The target was a polyketide cyclase from Bacillota.

Target sequence: MFEYSNKISSEVSVEKVWLNYKDVDNWAKWDSSIEHIELSGTFKKGTTGILKNFGMAPLEFVLTEVLEKESFSNKSELGPFSVVFTHTIVVEKNMVTIEHGVNVDGPDKNKVQEIGNLIASSIPDAMNKLLEISK

Starting minibinder sequence: PTEEEREIYKILEEIQEEFTAAFKEAIANADEEEAEALEEALDDLLVIQIRMPPKVMKNPDLQRLVLEYARRRR

Folding the sequences together gives this model.
């Protein structure tokens, strides 16, 4: 299994950060890899969606955890590999800390590691952009 | 992205779709041992599909090659 996460703290509104998670049309504003995204229903556990990254085939995902203003996770199957993205918010006074993570599992430890590293490489930049648009 | 960058992304996607479809067809027609080998190769193709778009976008010479390749295809 590949596991990666990154944390960044900023003086931003938790409400704005959450809005930028909950309104999936905003994902392309902070994740530059996203060409198009659709959600089949409301932003809640069990809702499915389709994520289209530039240069990639559309990929179905499911929201596996949604806790209002606290966290959400989504899972996709990428061939025989499973990919789970995690997002958490912690608020202390006027400081918001977000943590974005990715977990990859599947056959062949080396392929899992390579897929994980490729996906993880874009997480810090996306987090910076998210905080920027949430100010 | 620019219009040219969007075109490059689309070409890369089409190439990968063609290879994926060819592998899936070959797997469907293969015996069990051959199918297993082809499925492992399809997993390798998936890794390449993730790796290549950012590499191409960082290299203007590769971008030109991708555009030239697409113009020469039918």
């Amino acid at each position: 299994m590949f596991e990666y996460s990154n944390k960044i703290s900023s003086e931003v509104s938790v409400e704005k950060v959450w809005l930028n998670y909950k309104d999936v049309d905003n994902w392309a504003k902070w994740d530059s890899s996203i060409e198009h995204i659709e959600l089949s229903g409301t932003f809640k556990k069990g809702t499915t969606g389709i994520l289209k990254n530039f240069g990639m085939a559309p990929l179905e995902f499911v929201l596996t955890e949604v806790l209002e203003k606290e966290s959400f996770s989504n899972k996709s199957e990428l061939g025989p590999f499973s990919v789970v993205f995690t997002h958490t918010i912690v608020v202390e006074k006027n400081m918001v800390t977000i943590e974005h993570g990715v977990n990859v599992d599947g056959p062949d430890k080396n392929k899992v590691q390579e897929i994980g590293n490729l996906i993880a490489s874009s997480i810090p930049d996306a987090m910076n952009k998210l905080l920027e648009i949430s100010k | 992205p620019t219009e040219e960058e969007r075109e490059i992304y689309k070409i890369l996607e089409e190439i990968q779709e063609e290879f994926t479809a060819a592998f899936k067809e070959a797997i469907a027609n293969a015996d069990e041992e051959e199918a297993e080998a082809l499925e492992e190769a399809l997993d390798d193709l998936l890794v390449i599909q993730i790796r290549m778009p950012p590499k191409v976008m960082k290299n203007p010479d590769l971008q030109r090659l991708v555009l030239e390749y697409a113009r020469r295809r039918r």

All structures and effects on binding were computed, not measured, and reflect how a model judged the predicted interface.

The first step took the starting design as the template. After Leu42Tyr, the binder was predicted to bind more loosely. Neither residue at this helix 2 position made steady contact with the target. Binder Glu13 came near the like-charged target Glu35, which may have been unfavorable, but no contact at position 42 explained the loss.

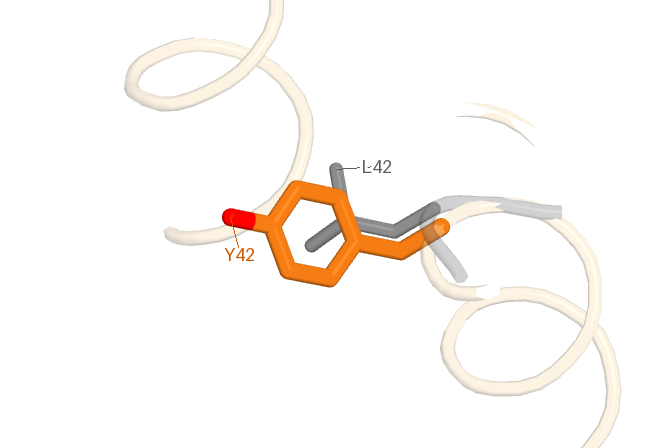
Leu42Tyr, with the old side chain in gray and the new in orange; target residues, otherwise blue, are too distant to be drawn. Dashes in these pictures mark polar contacts in a single prediction; the text goes by what most predictions agree on, which may be fewer bonds.

Given Glu40Arg in helix 2, predicted binding stayed about level. Arginine removed the like-charge pairing with target Asp108 and kept the backbone hydrogen bond to target Lys111. That repulsion apparently cost little, and the substitution was not carried forward.

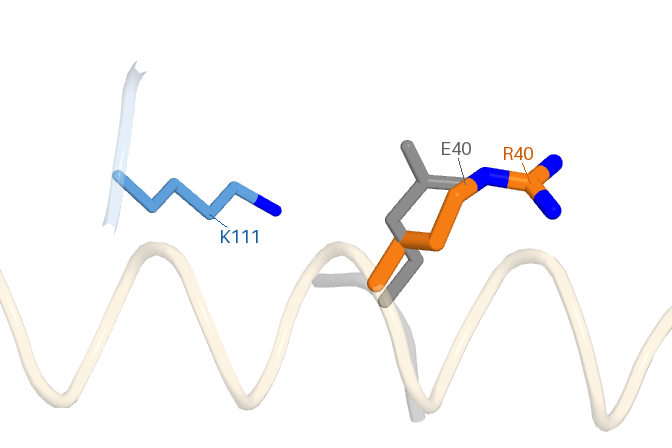
Glu40Arg beside target Lys111.

Per the model, binding after Glu13Asp+Ile50Val moved downward from the template. In helix 1, the shorter Asp13 kept the salt bridge to target Lys52, but lost its packing against Gly55 and Met56 and sat near Glu35. In helix 2, Val50 retained target Leu118 while trading Leu78 and Ile115 for Met56. Binder Glu40 also lost its hydrogen bond to target Lys111, and binder Asp43 left target Phe81. Either shortened side chain could have been responsible, and neither was kept.

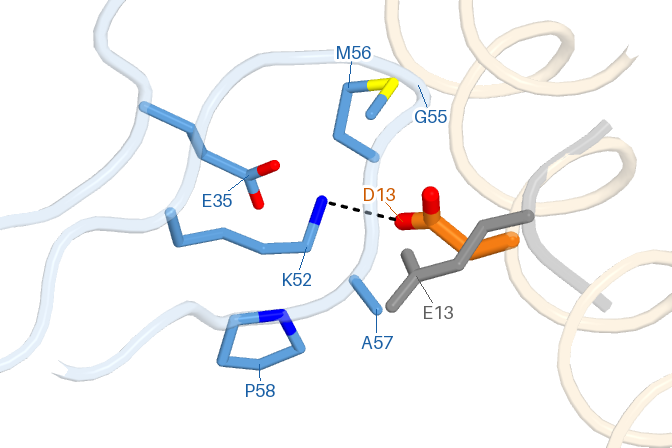
Glu13Asp with target Glu35, Lys52 and the stretch from Gly55 to Pro58.

Val47Tyr+Ile50Met left the design a far weaker binder in the prediction. Both helix 2 positions kept their partners: target Lys111, Glu114 and Ile115 for residue 47, and target Leu78, Ile115 and Leu118 for residue 50. The tyrosine added a hydrogen bond to Glu114, and the methionine reached Ile119. However, binder Glu40 and Asp43 again lost target Lys111 and Phe81, respectively, suggesting that the added bulk shifted the helix. The template stood.

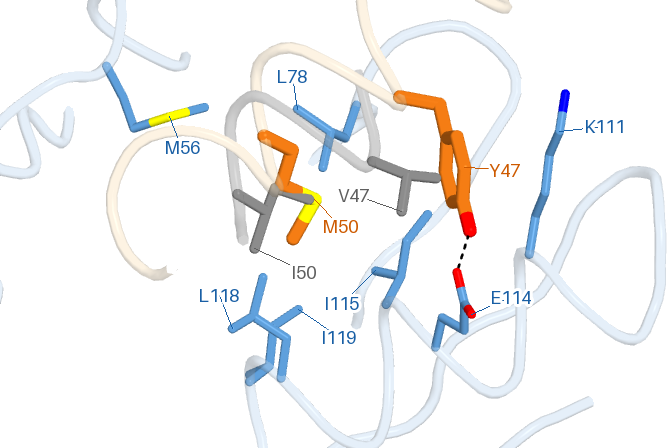
Val47Tyr+Ile50Met among target Met56, Leu78, Lys111, Glu114, Ile115, Leu118 and Ile119.

After Val47Gly, the binder was expected to bind much more loosely. Glycine removed the side chain that had rested against target Lys111, Glu114 and Ile115, and it also tends to destabilize helices. The model could not place this variant reliably, so both explanations remained inferences. Valine was retained.

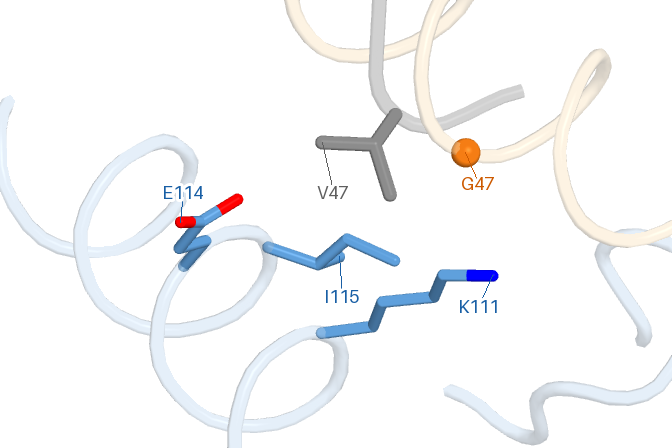
Val47Gly with target Lys111, Glu114 and Ile115.

Computed binding dropped sharply with Val47Tyr+Gln49Val, both in helix 2. Tyr47 kept the valine's partners, touched target Phe81 and hydrogen-bonded to Glu114, while Val49 only grazed target Met56, against which the glutamine had packed. Binder Gln16 gained a hydrogen bond to the backbone of target Ala57, but the losses at binder Glu40 and Asp43 recurred. The new contacts evidently did not compensate, and the pair was set aside.

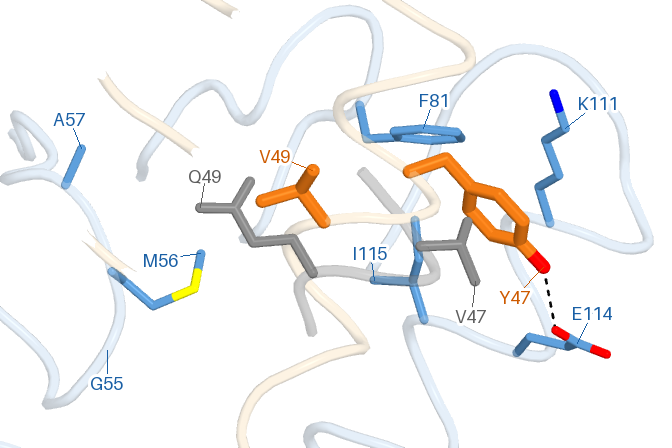
Val47Tyr+Gln49Val with target residues including Met56, Phe81, Lys111, Glu114 and Ile115.

Relative to the template, modelled binding after Tyr9Asn moved far downward. The tyrosine in helix 1 had lain against Phe54 and Gly55 of a target loop, where an aromatic neighbor and exposed backbone suit a flat ring. A small polar amide probably could not cover that surface, although the variant's placement was too uncertain to show this. The template kept Tyr9.

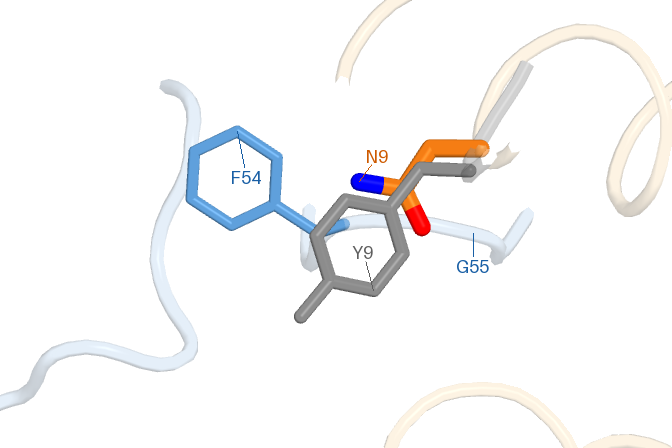
Tyr9Asn beside target Phe54 and Gly55.

Pro1Asp made the design a weaker predicted binder. Proline, in the binder's N-terminal loop, had touched target Phe54, whereas aspartate found no lasting partner. Replacing a nonpolar ring with a charge plausibly left the phenylalanine less well covered, and the substitution was dropped.

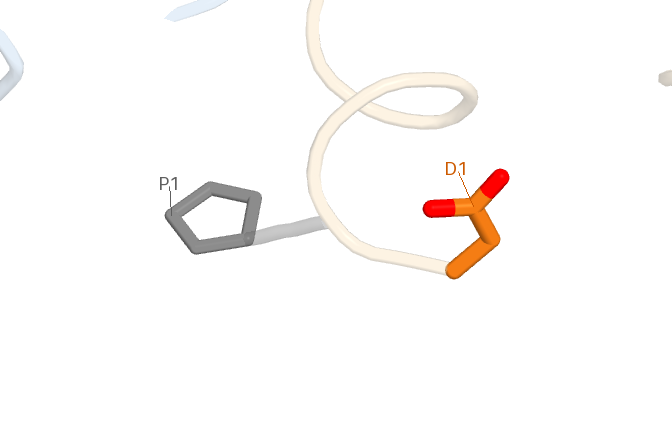
Pro1Asp, with the old binder laid onto the new pose and no target residue near enough to draw.

After Tyr9Trp, the model had the binder holding far more loosely. No dependable bound arrangement replaced the tyrosine's packing on target Phe54 and Gly55. Taken with the asparagine result, this suggested that aromatic character alone was insufficient and that tyrosine's size and shape mattered. The template was unchanged.

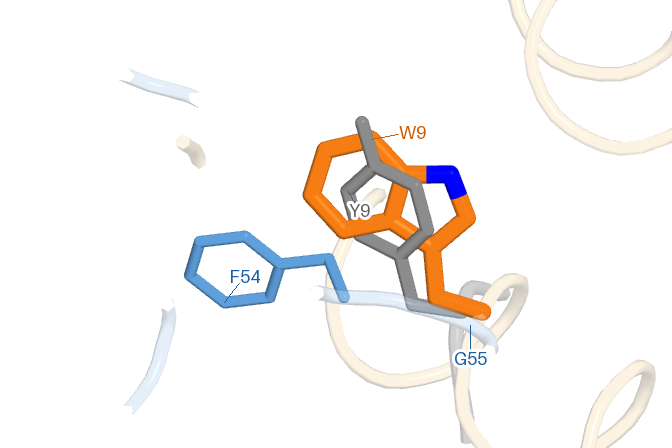
Tyr9Trp with target Phe54 and Gly55.

Given Tyr9Met+Leu46Thr, predicted binding fell steeply. Methionine removed the ring facing target Phe54 and Gly55, while threonine put a smaller, more polar group where Leu46, in helix 2, had met target Leu78 and Phe81. Both patches may have suffered, but the complex was modelled with little certainty and the effects could not be separated. Neither substitution was adopted.

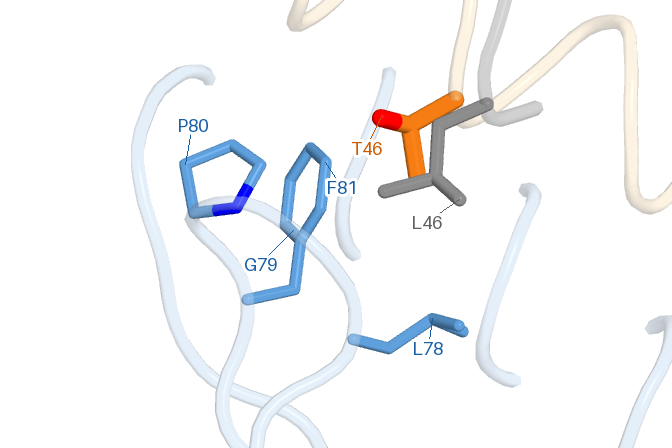
Leu46Thr with target Leu78, Gly79, Pro80 and Phe81.

In the next step, Val47Tyr alone moved computed binding downward. Tyrosine still lay against target Lys111, Glu114 and Ile115, this time without the hydrogen bond. As in every Tyr47 variant, binder Glu40 lost target Lys111 and binder Asp43 lost target Phe81, consistent with a ring too large for the helix to seat as before. The earlier pairs had fared worse, so Ile50Met and Gln49Val probably added costs in that background. Val47 stayed.

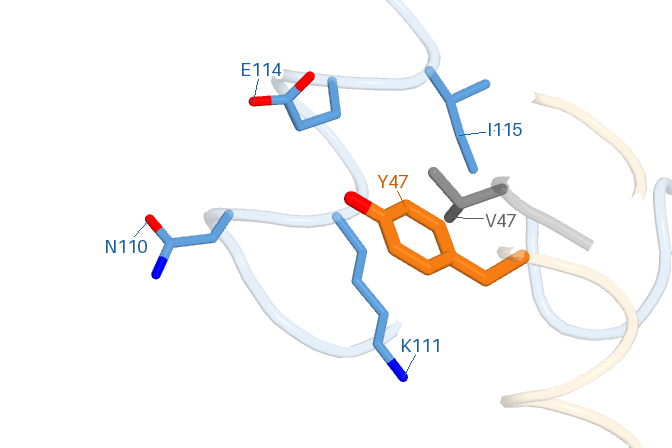
Val47Tyr against target Asn110, Lys111, Glu114 and Ile115.

Leu46Glu left a much weaker binder, according to the model. It put a carboxylate where leucine had packed against the hydrophobic target residues Leu78 and Phe81. The cost of stripping water from that charge was a likely cause, though no trustworthy pose was available to check. It was not carried forward.

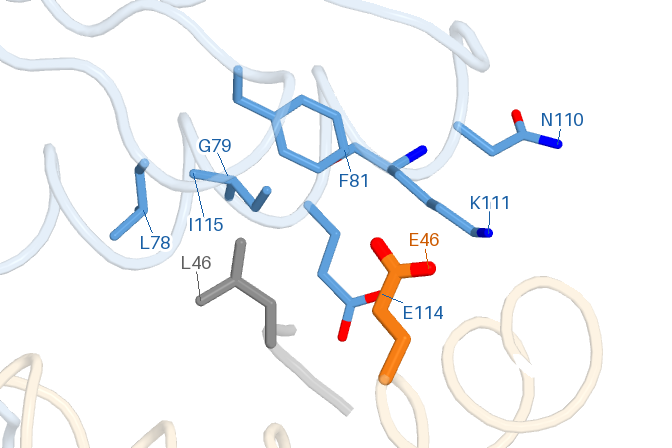
Leu46Glu laid onto the earlier design's pose, with target residues including Leu78, Phe81, Lys111 and Ile115.

After Tyr9Trp+Ile50Arg, the binder was predicted to bind far less tightly. Arginine brought a long, charged side chain to the nonpolar patch of target Leu78, Ile115 and Leu118, and the binder's position became uncertain. Since Tyr9Trp had already caused a large loss alone, this step said little about arginine itself. Both were discarded.

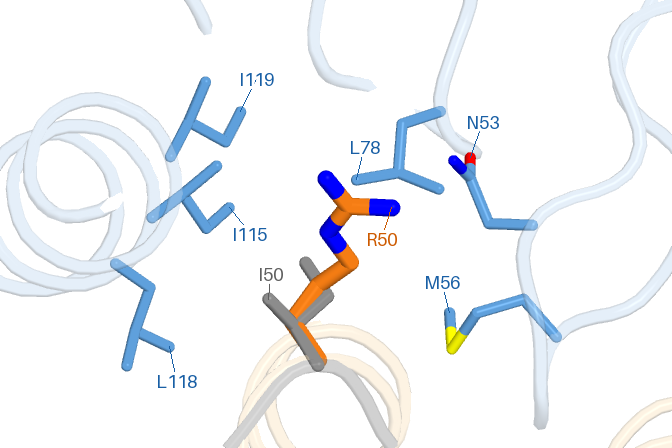
Ile50Arg among target Asn53, Met56, Leu78, Ile115, Leu118 and Ile119.

With Glu17Thr+Leu46Ile, modelled binding rose. Position 17, in helix 1, had no persistent target contact before or after. Ile46 kept the leucine's partners, target Leu78 and Phe81, and binder Glu13 gained packing against target Ala57. Isoleucine preserved the hydrophobic character in a different shape, which may have fitted better, but an indirect effect of removing the charge at 17 was also possible. The pair entered the template together.

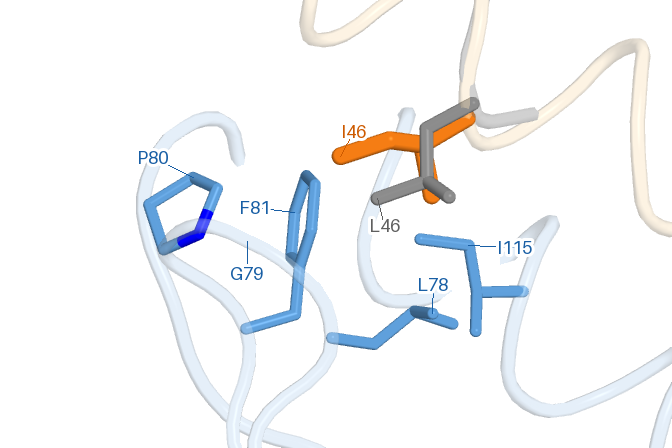
Leu46Ile with target Leu78, Gly79, Pro80, Phe81 and Ile115.

Per the model, binding after Glu13Ala moved upward from this new template. Alanine gave up the salt bridge to target Lys52 and the contact with Ala57, but stayed against Gly55 and Met56. Binder Leu12 now reached target Gly55, and binder Gln16 packed against target Met56 and Ala57. A small, neutral, helix-favoring residue seemingly let helix 1 settle onto the loop, whereas the earlier aspartate had shortened the side chain but kept its charge. Ala13 joined the template.

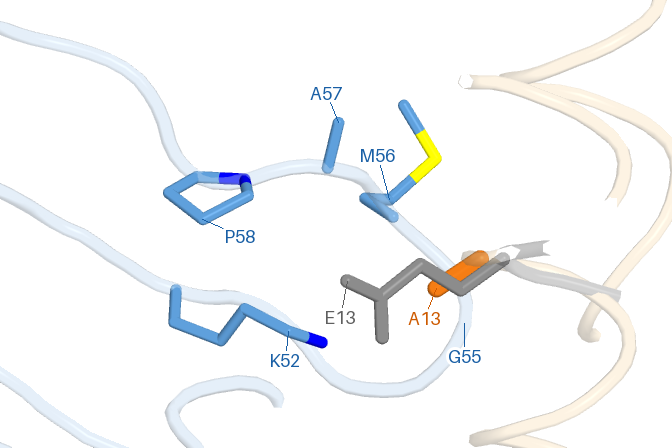
Glu13Ala with target Lys52, Gly55, Met56, Ala57 and Pro58.

Arg51Ala left the design an about equally good binder in the prediction. This helix 2 position lost its salt bridge to target Glu114 but still touched Leu118. The ion pair apparently contributed little overall, as is common where water competes for charged groups. The template kept Arg51.

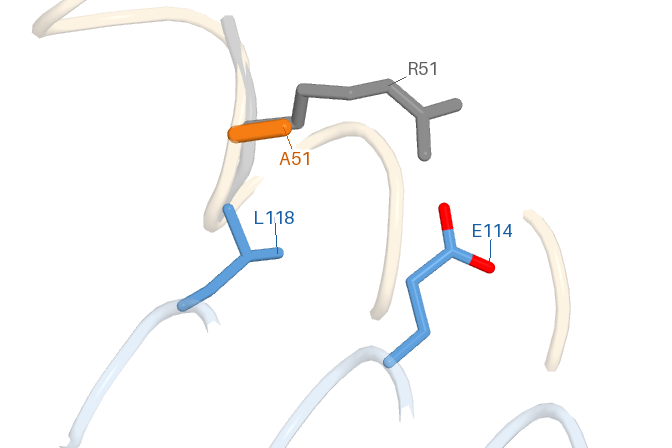
Arg51Ala beside target Glu114 and Leu118.

The best design carried Glu13Ala+Glu17Thr+Leu46Ile. It was predicted to bind far better than the starting design, and its interface was modelled with confidence.

Final sequence: PTEEEREIYKILAEIQTEFTAAFKEAIANADEEEAEALEEALDDLIVIQIRMPPKVMKNPDLQRLVLEYARRRR

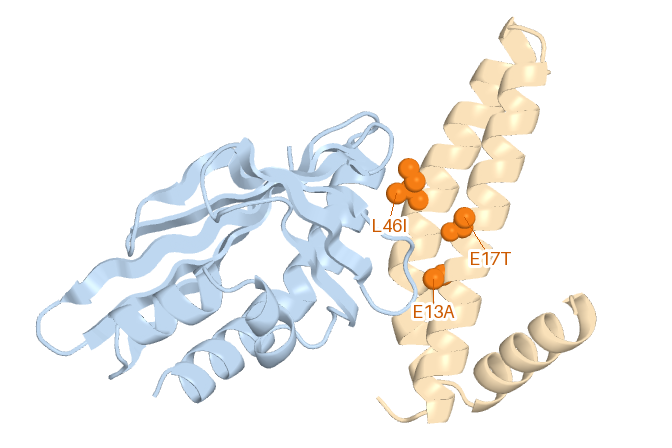
The final complex, with the target in pale blue, the binder in pale orange and the side chains from Glu13Ala+Glu17Thr+Leu46Ile as orange spheres.

The predictions favored a binder that fitted closely against two regions of this target. At the target loop from Phe54 to Ala57, they favored binder Tyr9 over Phe54 and Gly55, binder Pro1 beside Phe54, and a small neutral residue at position 13. With alanine there, binder Leu12 and Gln16 also lay against the loop, the glutamine hydrogen-bonding to the backbone of Ala57. At the hydrophobic surface formed by target Leu78, Phe81, Ile115 and Leu118, they favored compact, branched aliphatic side chains on helix 2, namely Ile46, Val47 and Ile50, although the gain with Ile46 was seen only alongside Thr17. Binder Glu40, Asp43 and Asp44 bordered this patch, meeting target Lys111 through a backbone hydrogen bond, packing and a salt bridge, respectively; the aspartates were never varied.

The predictions disfavored asparagine or tryptophan at binder position 9, an acid at 1 or 46, glycine or tyrosine at 47, and tyrosine at 42 despite its lack of target contact. Replacements for Ile50 appeared only in pairs that lost ground, so that preference was less certain. The salt bridges to target Lys52 and Glu114 were dispensable, and extra contacts from bulkier residues on helix 2 brought no benefit. Predicted binding appeared to depend most on side chains sized to let both helices sit snugly against the target.